Shaping a Helical Minibinder Against Endoribonuclease YbeY

The starting design was a 71-residue minibinder that rested its first and third helices against endoribonuclease YbeY from Mycoplasmatota. All structures and outcomes described here were computed by a model, and none was tested by experiment.

Target sequence (possibly one domain of the protein): MKVEFHNQTEENVTKVKTLIRGIFKTIEADKNMQVIFVSPDTIQEINRTYRDKDKVTDVISFPNDDEMDDSFGDIFICLDRAREQASEYGHSFEREVGFLSVHGYLHLIGYDHQTKEEEIEMFTKQEEILAKANLKREVVKWIFKKL

Starting binder sequence: SDKRMNEKETKFMFQLLLRMARTLLRKEGYSDEKIREAEELVEEEFRKNGKVATALEIVKLVRKVVDMVRQ

Structure prediction before any mutation:
């Protein structure tokens, strides 16, 4: 699956782009997606405009509802927040970025986690994709966050 | 080469603006007909404002377009 990248930060994202491309090479799809790297201030503004209930995700997804378009939609990622969370959970930055990119992708294609059954299905699919990319995580810390 | 990259970025920013405007209007319950009106307003406002270079500028323009459609 092809991923297009747009960097709206001041940092170098070459390694992050390589990581995300590597993950999505294992996924066969007839559409692409856009990943936009943004500052904390920018993602806060997007979140305020589009999320009126103060439920902040670490990634914000904008699904494309035009089925004739060749894109699943857009994913906003804040790398500064990914670093903070990787430190809090005790995993690598690469593992956290990988998780956020896959999580955002599953939302673009219609997964959700409003019910327990949906949460389990989405988690199972995330783990399958990340495992194919040889990305380890500490399941215990993620389980405590989810619980 | 630089012009191609700038044109590609401009096209991306316009498409992102369209998608974000549609997303907000659908969340607020507007009809497909109103959303099509908003797409025309997005094109006009994007042209008037020159290049929109940041996601923050997109969010501000989305709010402007949605306000115009409400009237």
């Amino acid at each position: 699956m092809k991923v297009e990248f747009h960097n709206q930060t001041e940092e170098n994202v070459t390694k992050v782009k390589t990581l995300i491309r590597g993950i999505f090479k294992t996924i066969e799809a007839d559409k692409n997606m856009q990943v936009i790297f943004v500052s904390p201030d920018t993602i806060q503004e997007i979140n305020r405009t589009y999320r009126d209930k103060d439920k902040v995700t670490d990634v914000i997804s904008f699904p494309n509802d035009d089925e004739m378009d060749d894109s699943f939609g857009d994913i906003f990622i804040c790398l500064d927040r990914a670093r903070e969370q990787a430190s809090e959970y005790g995993h690598s930055f690469e593992r956290e970025v990988g998780f956020l990119s896959v999580h955002g992708y599953l939302h673009l294609i219609g997964y959700d986690h409003q019910t327990k059954e949906e949460e389990i299905e989405m988690f199972t699919k995330q783990e399958e994709i990340l495992a194919k990319a040889n990305l380890k995580r500490e399941v215990v810390k993620w389980i405590f966050k989810k619980l | 080469s630089d012009k191609r990259m700038n044109e590609k970025e401009t096209k991306f920013m316009f498409q992102l603006l369209l998608r974000m405007a549609r997303t907000l209007l659908r969340k607020e319950g507007y009809s497909d007909e109103k959303i099509r009106e908003a797409e025309e307003l997005v094109e006009e406002e994007f042209r008037k404002n020159g290049k929109v270079a940041t996601a923050l500028e997109i969010v501000k323009l989305v709010r402007k377009v949605v306000d115009m459609v409400r009237q």

Binder helix 1 lay across the target's strands. Its F12 covered target H6, Q34 and I36, its L16 met target D74 and F76, and its M20 sat among target I46, Y50, F62 and F76. Binder R19, R26 and K27 formed salt bridges with target D74, D65 and D52, respectively. Helix 3 ran along a target helix, placing binder L56 against target E45, binder V59 against target I46 and T49, and binder R63 in a salt bridge with target E45. Each variant was made from the best design so far, called the reference, and compared with it.

The first variant carried L17F, and the prediction was a large gain in affinity. Neither the leucine nor the phenylalanine at this helix 1 position held a steady contact with the target. Elsewhere, binder L24 reached target T49 and binder R26 lost its packing against target D65. These small changes did not explain so large an effect, although the ring may have altered how the binder's own helices fitted together. The variant became the reference.

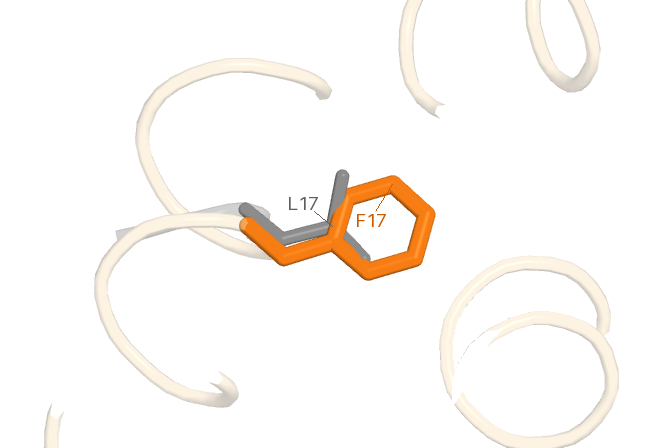
Binder mutation L17F, with no target residue near enough to draw; close-ups show the old side chain in gray, the new one in orange and target residues in blue. The close-ups each come from a single predicted structure, whose polar contacts are dashed; the description keeps to bonds found in a majority of the models.

Together, R19E, M20L and T23I seemed in the model to diminish affinity severely. In the reference, binder R19 paired with target D74, binder M20 lay against target Y50, F62 and F76, and binder T23 touched target Y50 and F62. The variant could not be placed reliably, so its contacts were unknown. A glutamate facing an aspartate would be repelled, and branched side chains might fit the aromatic patch less well than flexible methionine, but no single mutation could be blamed. All three were discarded.

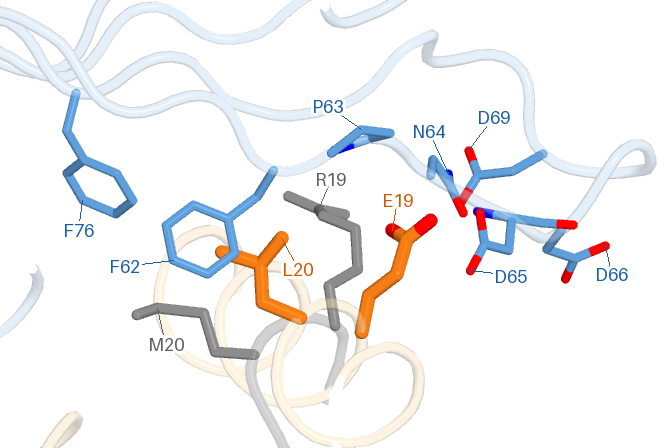
M20L and R19E, laid onto the earlier design's pose, beside target F62, N64, D65 and F76.

Next to be modeled was L56S, in helix 3, which appeared to impair binding greatly. The leucine had packed against target E45, whereas the serine hydrogen-bonded to it through both backbone and side chain. The binder shifted, bringing its F17 against target I46 but pulling its T23 off target Y50. Hydrogen bonds at an exposed site must compete with water, and these probably could not replace the surface covered by a larger side chain. Leucine was retained.

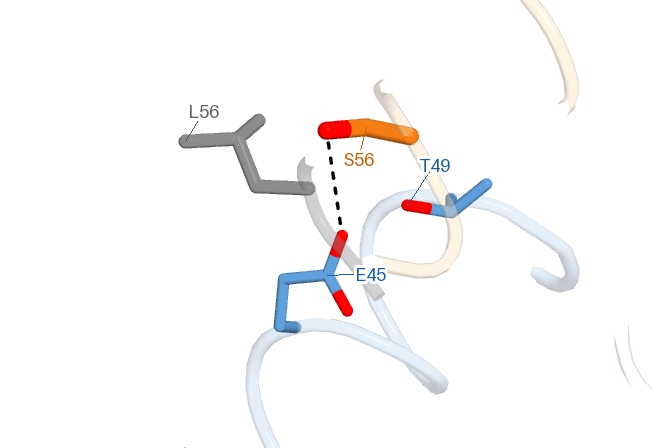
L56S near target E45 and T49, with the old binder laid onto the new pose.

The V59R variant was predicted to keep roughly the affinity of the reference. Valine had rested on target I46 and T49, while arginine lay along target T42 and E45 and formed a salt bridge with the latter. The pose shifted, and binder M13 and F17 found target I36 and I46 as binder F12 left target I36. The long side chain apparently found a favorable place for its charge, with gains and losses about balancing. The reference was unchanged.

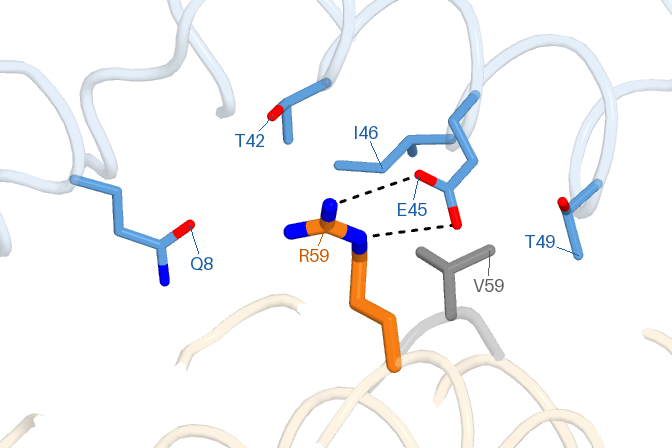
V59R among target Q8, T42, E45, I46 and T49.

Relative to the reference, V62R was computed to disfavor complex formation strongly. Both side chains at this helix 3 position only grazed target Y50, and the arginine, unlike that at position 59, found no acidic partner on the target. The binder moved, its D2 gaining hydrogen bonds to target S39 and T42 while its M20 lost a backbone hydrogen bond to target Y50. That bond had also been lost with V59R, so the contacts gave no full explanation. A bulky, charged group may simply have been hard to accommodate here. The mutation was dropped.

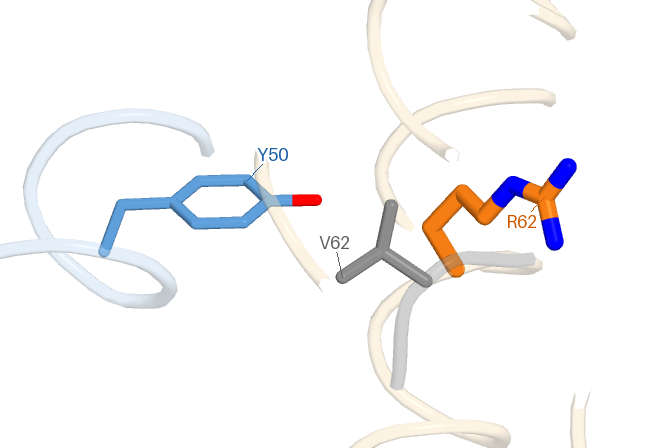
V62R beside target Y50.

With T54S, binding held steady according to the model. This residue lay in the binder loop preceding helix 3, and both threonine and serine merely brushed target Q8. The missing methyl group seemed to matter little, and added packing between binder M20 and target I46 brought no clear benefit. Threonine stayed.

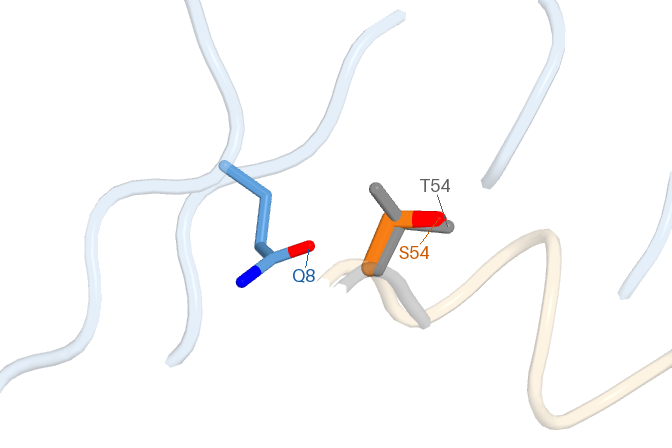
T54S beside target Q8.

For F12A, the computed result was a loss in affinity. The phenylalanine had spanned H6, Q34 and I36 on the target's strands, but alanine reached only H6. Farther along helix 1, binder K27 traded packing against target Y50 for a hydrogen bond to its backbone. A broad ring can cover a strand surface in a way that a methyl group cannot, which probably accounted for the loss. Phenylalanine was kept.

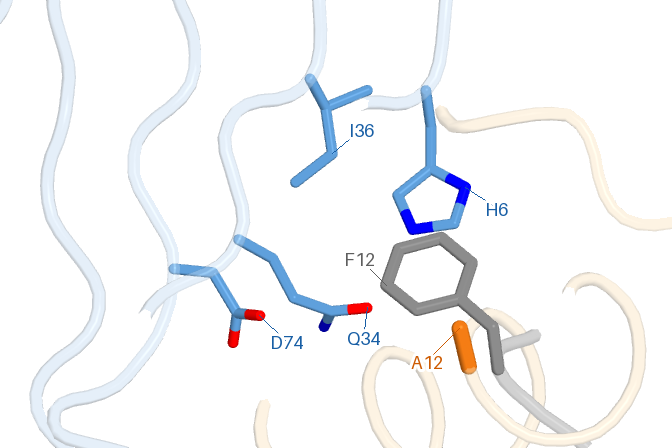
F12A facing target H6, Q34, I36 and D74.

The combination of R19K, L24V and R63I seemed to leave predicted affinity intact. Binder K19 lacked the arginine's salt bridge to target D74, and binder V24 kept target Y50 but no longer reached T49. Binder I63 still touched target T49, having given up a hydrogen bond to it and the salt bridge to target E45. It also removed a positive charge from the neighborhood of target R48. That relief, and new hydrogen bonds from binder D2 to target S39 and T42 in a shifted pose, may have offset the losses. The set was not adopted.

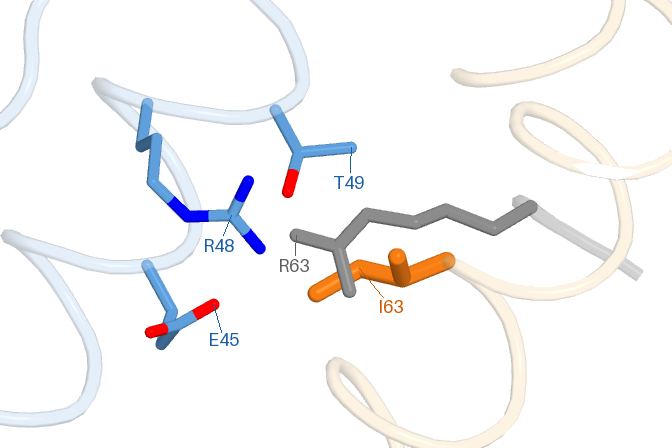
R63I beside target E45, R48 and T49.

When T54N was modeled, binding appeared essentially unaffected. Asparagine, like threonine, made only glancing contact with target Q8, and the neighboring binder residue A53 lost a backbone hydrogen bond to that glutamine at no evident cost. Taken with T54S, this suggested that several small polar residues suited the loop equally well. The reference stood.

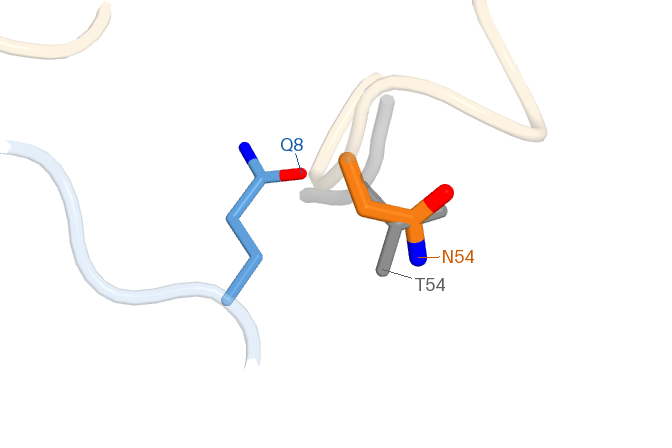
T54N beside target Q8.

A variant bearing A21L, A55V and L56F was predicted to gain substantially in affinity. Binder L21 remained at the fringe of target Y50, as the alanine had been. Binder A55 had touched target F76 and made a backbone hydrogen bond to target Q8, whereas V55 fitted against target Q8 and T42. Binder F56 spread over target D41, T42 and E45, where leucine had met only E45. The pose shifted, with binder D2 hydrogen-bonding to target S39 and T42 and binder F12 leaving target I36. Fuller coverage of the target helix was a plausible cause of the gain, since even polar side chains offer carbon atoms to pack against, but the mutations were not tested separately. All three were carried forward in the new reference.

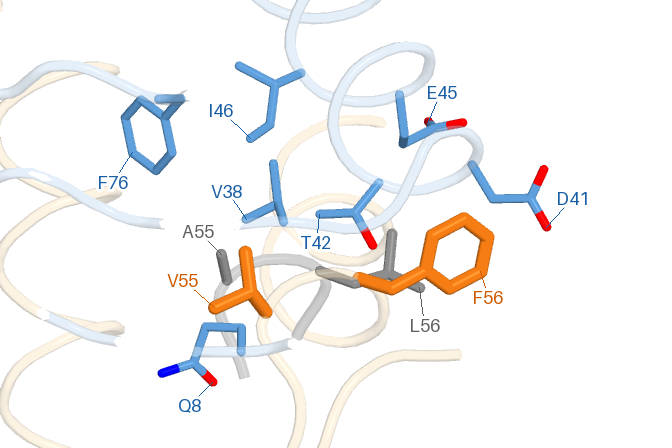
A55V and L56F against target Q8, D41, T42, E45 and neighboring residues.

Against this reference, S1K, D2Y and V55M together left modeled complex formation about the same. Binder K1 made no lasting contact, where serine had skimmed the target. Binder Y2 exchanged the aspartate's hydrogen bonds to target S39 and T42 for packing against target D41. Binder M55 kept target Q8, left T42 and extended to I36, V38 and F76. Its wider nonpolar reach may have compensated for losses at the binder's N-terminus, or neither change may have mattered much. None of the three was kept.

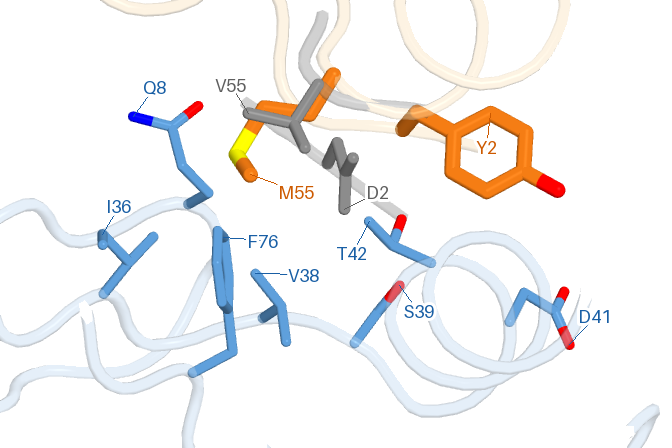
V55M and D2Y near target Q8, I36, V38, S39, D41, T42 and F76.

On testing L21M, the model showed no real change in binding. Methionine, like leucine, hardly reached target Y50, and the loss of contact between binder V62 and target T49 carried no clear penalty. Either nonpolar side chain seemed adequate at the edge of the interface, and leucine remained.

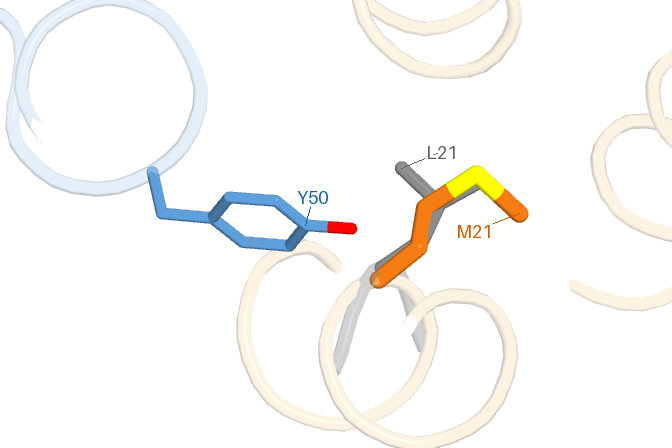
L21M beside target Y50.

The prediction for D2L was little difference in affinity. The aspartate's hydrogen bonds to target S39 and T42 disappeared, leaving the leucine in faint contact with target E10, and binder K3 lost its backbone pairing with target Q8. Bonds made by an exposed, probably mobile chain end can be worth little, which would explain why these were dispensable. The reference kept its aspartate.

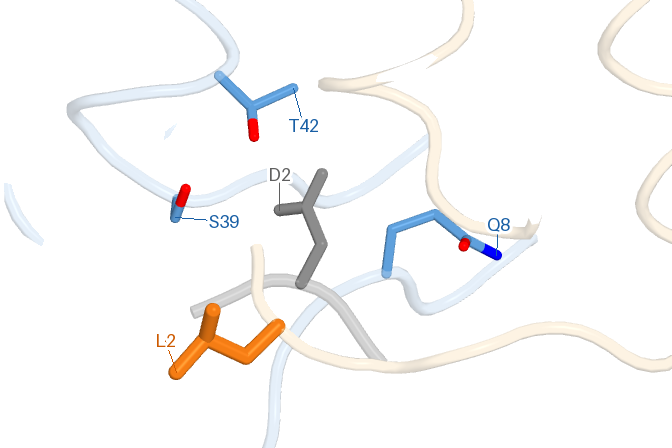
D2L near target Q8, S39 and T42.

F17A seemed to diminish affinity in the model. In the current reference, binder F17 had settled against target I46, Y50 and F76, with a backbone hydrogen bond to Y50. Alanine maintained no contact with the target. The binder shifted, bringing its F12 and L16 against target I36 and drawing its D2 away from target S39 and T42. The ring had apparently come to fill a hydrophobic patch that alanine was too small to reach, although this did not account for its benefit in the earlier pose. Phenylalanine was retained.

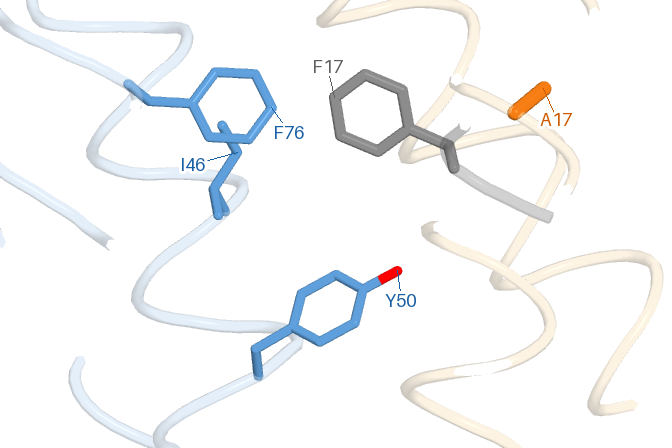
F17A facing target I46, Y50 and F76.

In the model of F56H, binding appeared to be preserved. Histidine covered the same target residues as phenylalanine, D41, T42 and E45, and added a hydrogen bond to T42. Set beside the earlier result for serine, this suggested that the position depended more on size than on strict hydrophobicity, as befits a polar target surface. With no clear gain, the reference was unchanged.

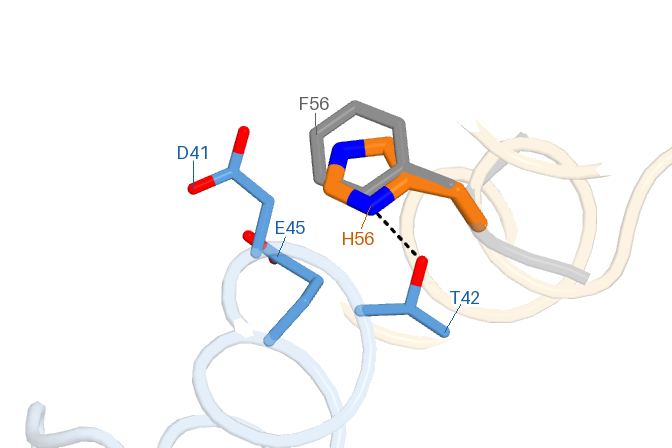
F56H against target D41, T42 and E45.

The R19K variant, now with that mutation alone, was expected to match the reference in affinity. Arginine had formed a salt bridge with target D74, while lysine hydrogen-bonded to target N64. The particular salt bridge therefore seemed replaceable, perhaps because lysine kept a positive charge near this acidic part of the target. Arginine stayed.

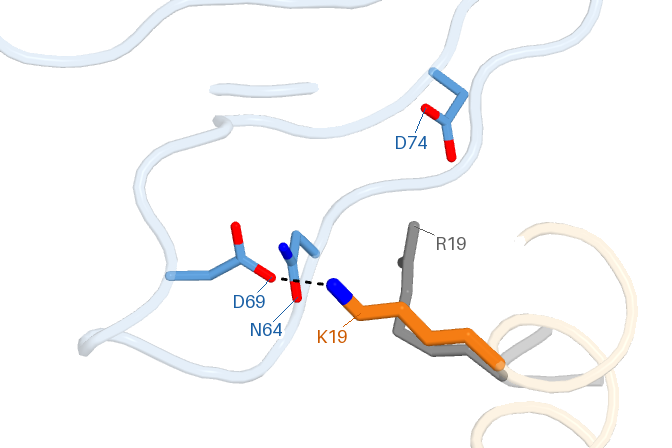
R19K near target N64, D69 and D74.

Relative to the reference, D2T left predicted complex formation largely unaffected. Threonine kept a hydrogen bond to target T42 but not to S39, and elsewhere binder R26 formed a salt bridge with target D65. As with the other replacements at position 2, the side chain seemed to contribute little. The mutation was not adopted.

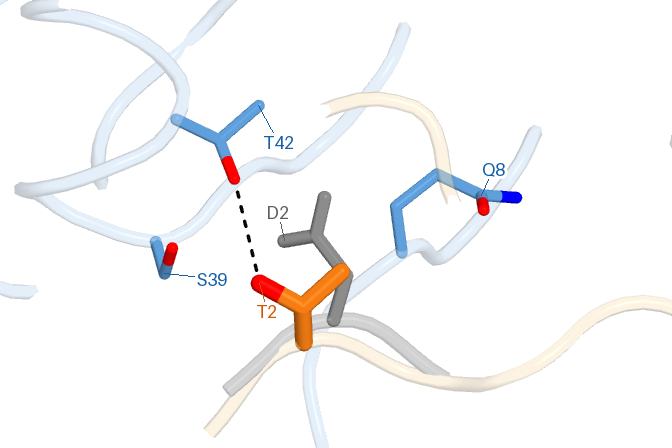
D2T near target Q8, S39 and T42.

The best design overall thus carried L17F, A21L, A55V and L56F. It was predicted to bind far better than the starting design, and its interface was modeled with confidence.

Final binder sequence: SDKRMNEKETKFMFQLFLRMLRTLLRKEGYSDEKIREAEELVEEEFRKNGKVATVFEIVKLVRKVVDMVRQ

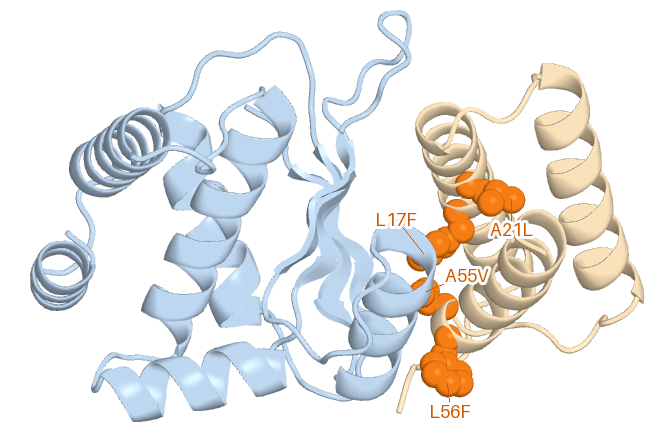
The final complex, with the target in pale blue, the binder in pale orange and the side chains that differ from the start as orange spheres.

The predictions favored a binder that covered two adjoining surfaces of YbeY with substantial side chains. On the first, helix 1 presented F17, L16, M20 and L24 to the hydrophobic patch of target I46, Y50, F62 and F76, while binder F12 and M13 covered the strands around target H6 and I36. Phenylalanine was preferred to alanine at binder positions 12 and 17, and to leucine at 17. On the second, helix 3 followed the target helix from D41 to T49. Here the model favored a ring, either phenylalanine or histidine, at binder position 56, accepted valine or methionine at 55 and valine or arginine at 59, and preferred valine to arginine at 62.

Polar contacts around the rim were more negotiable. Binder positions 2 and 54 tolerated every replacement tried, and position 19 accepted either basic residue. The predictions argued against shrinking the side chains at binder positions 12, 17 and 56, placing a long charged residue at 62, or combining an acidic residue at 19 with changes at 20 and 23. An added hydrogen bond or salt bridge was not in itself enough to improve predicted binding.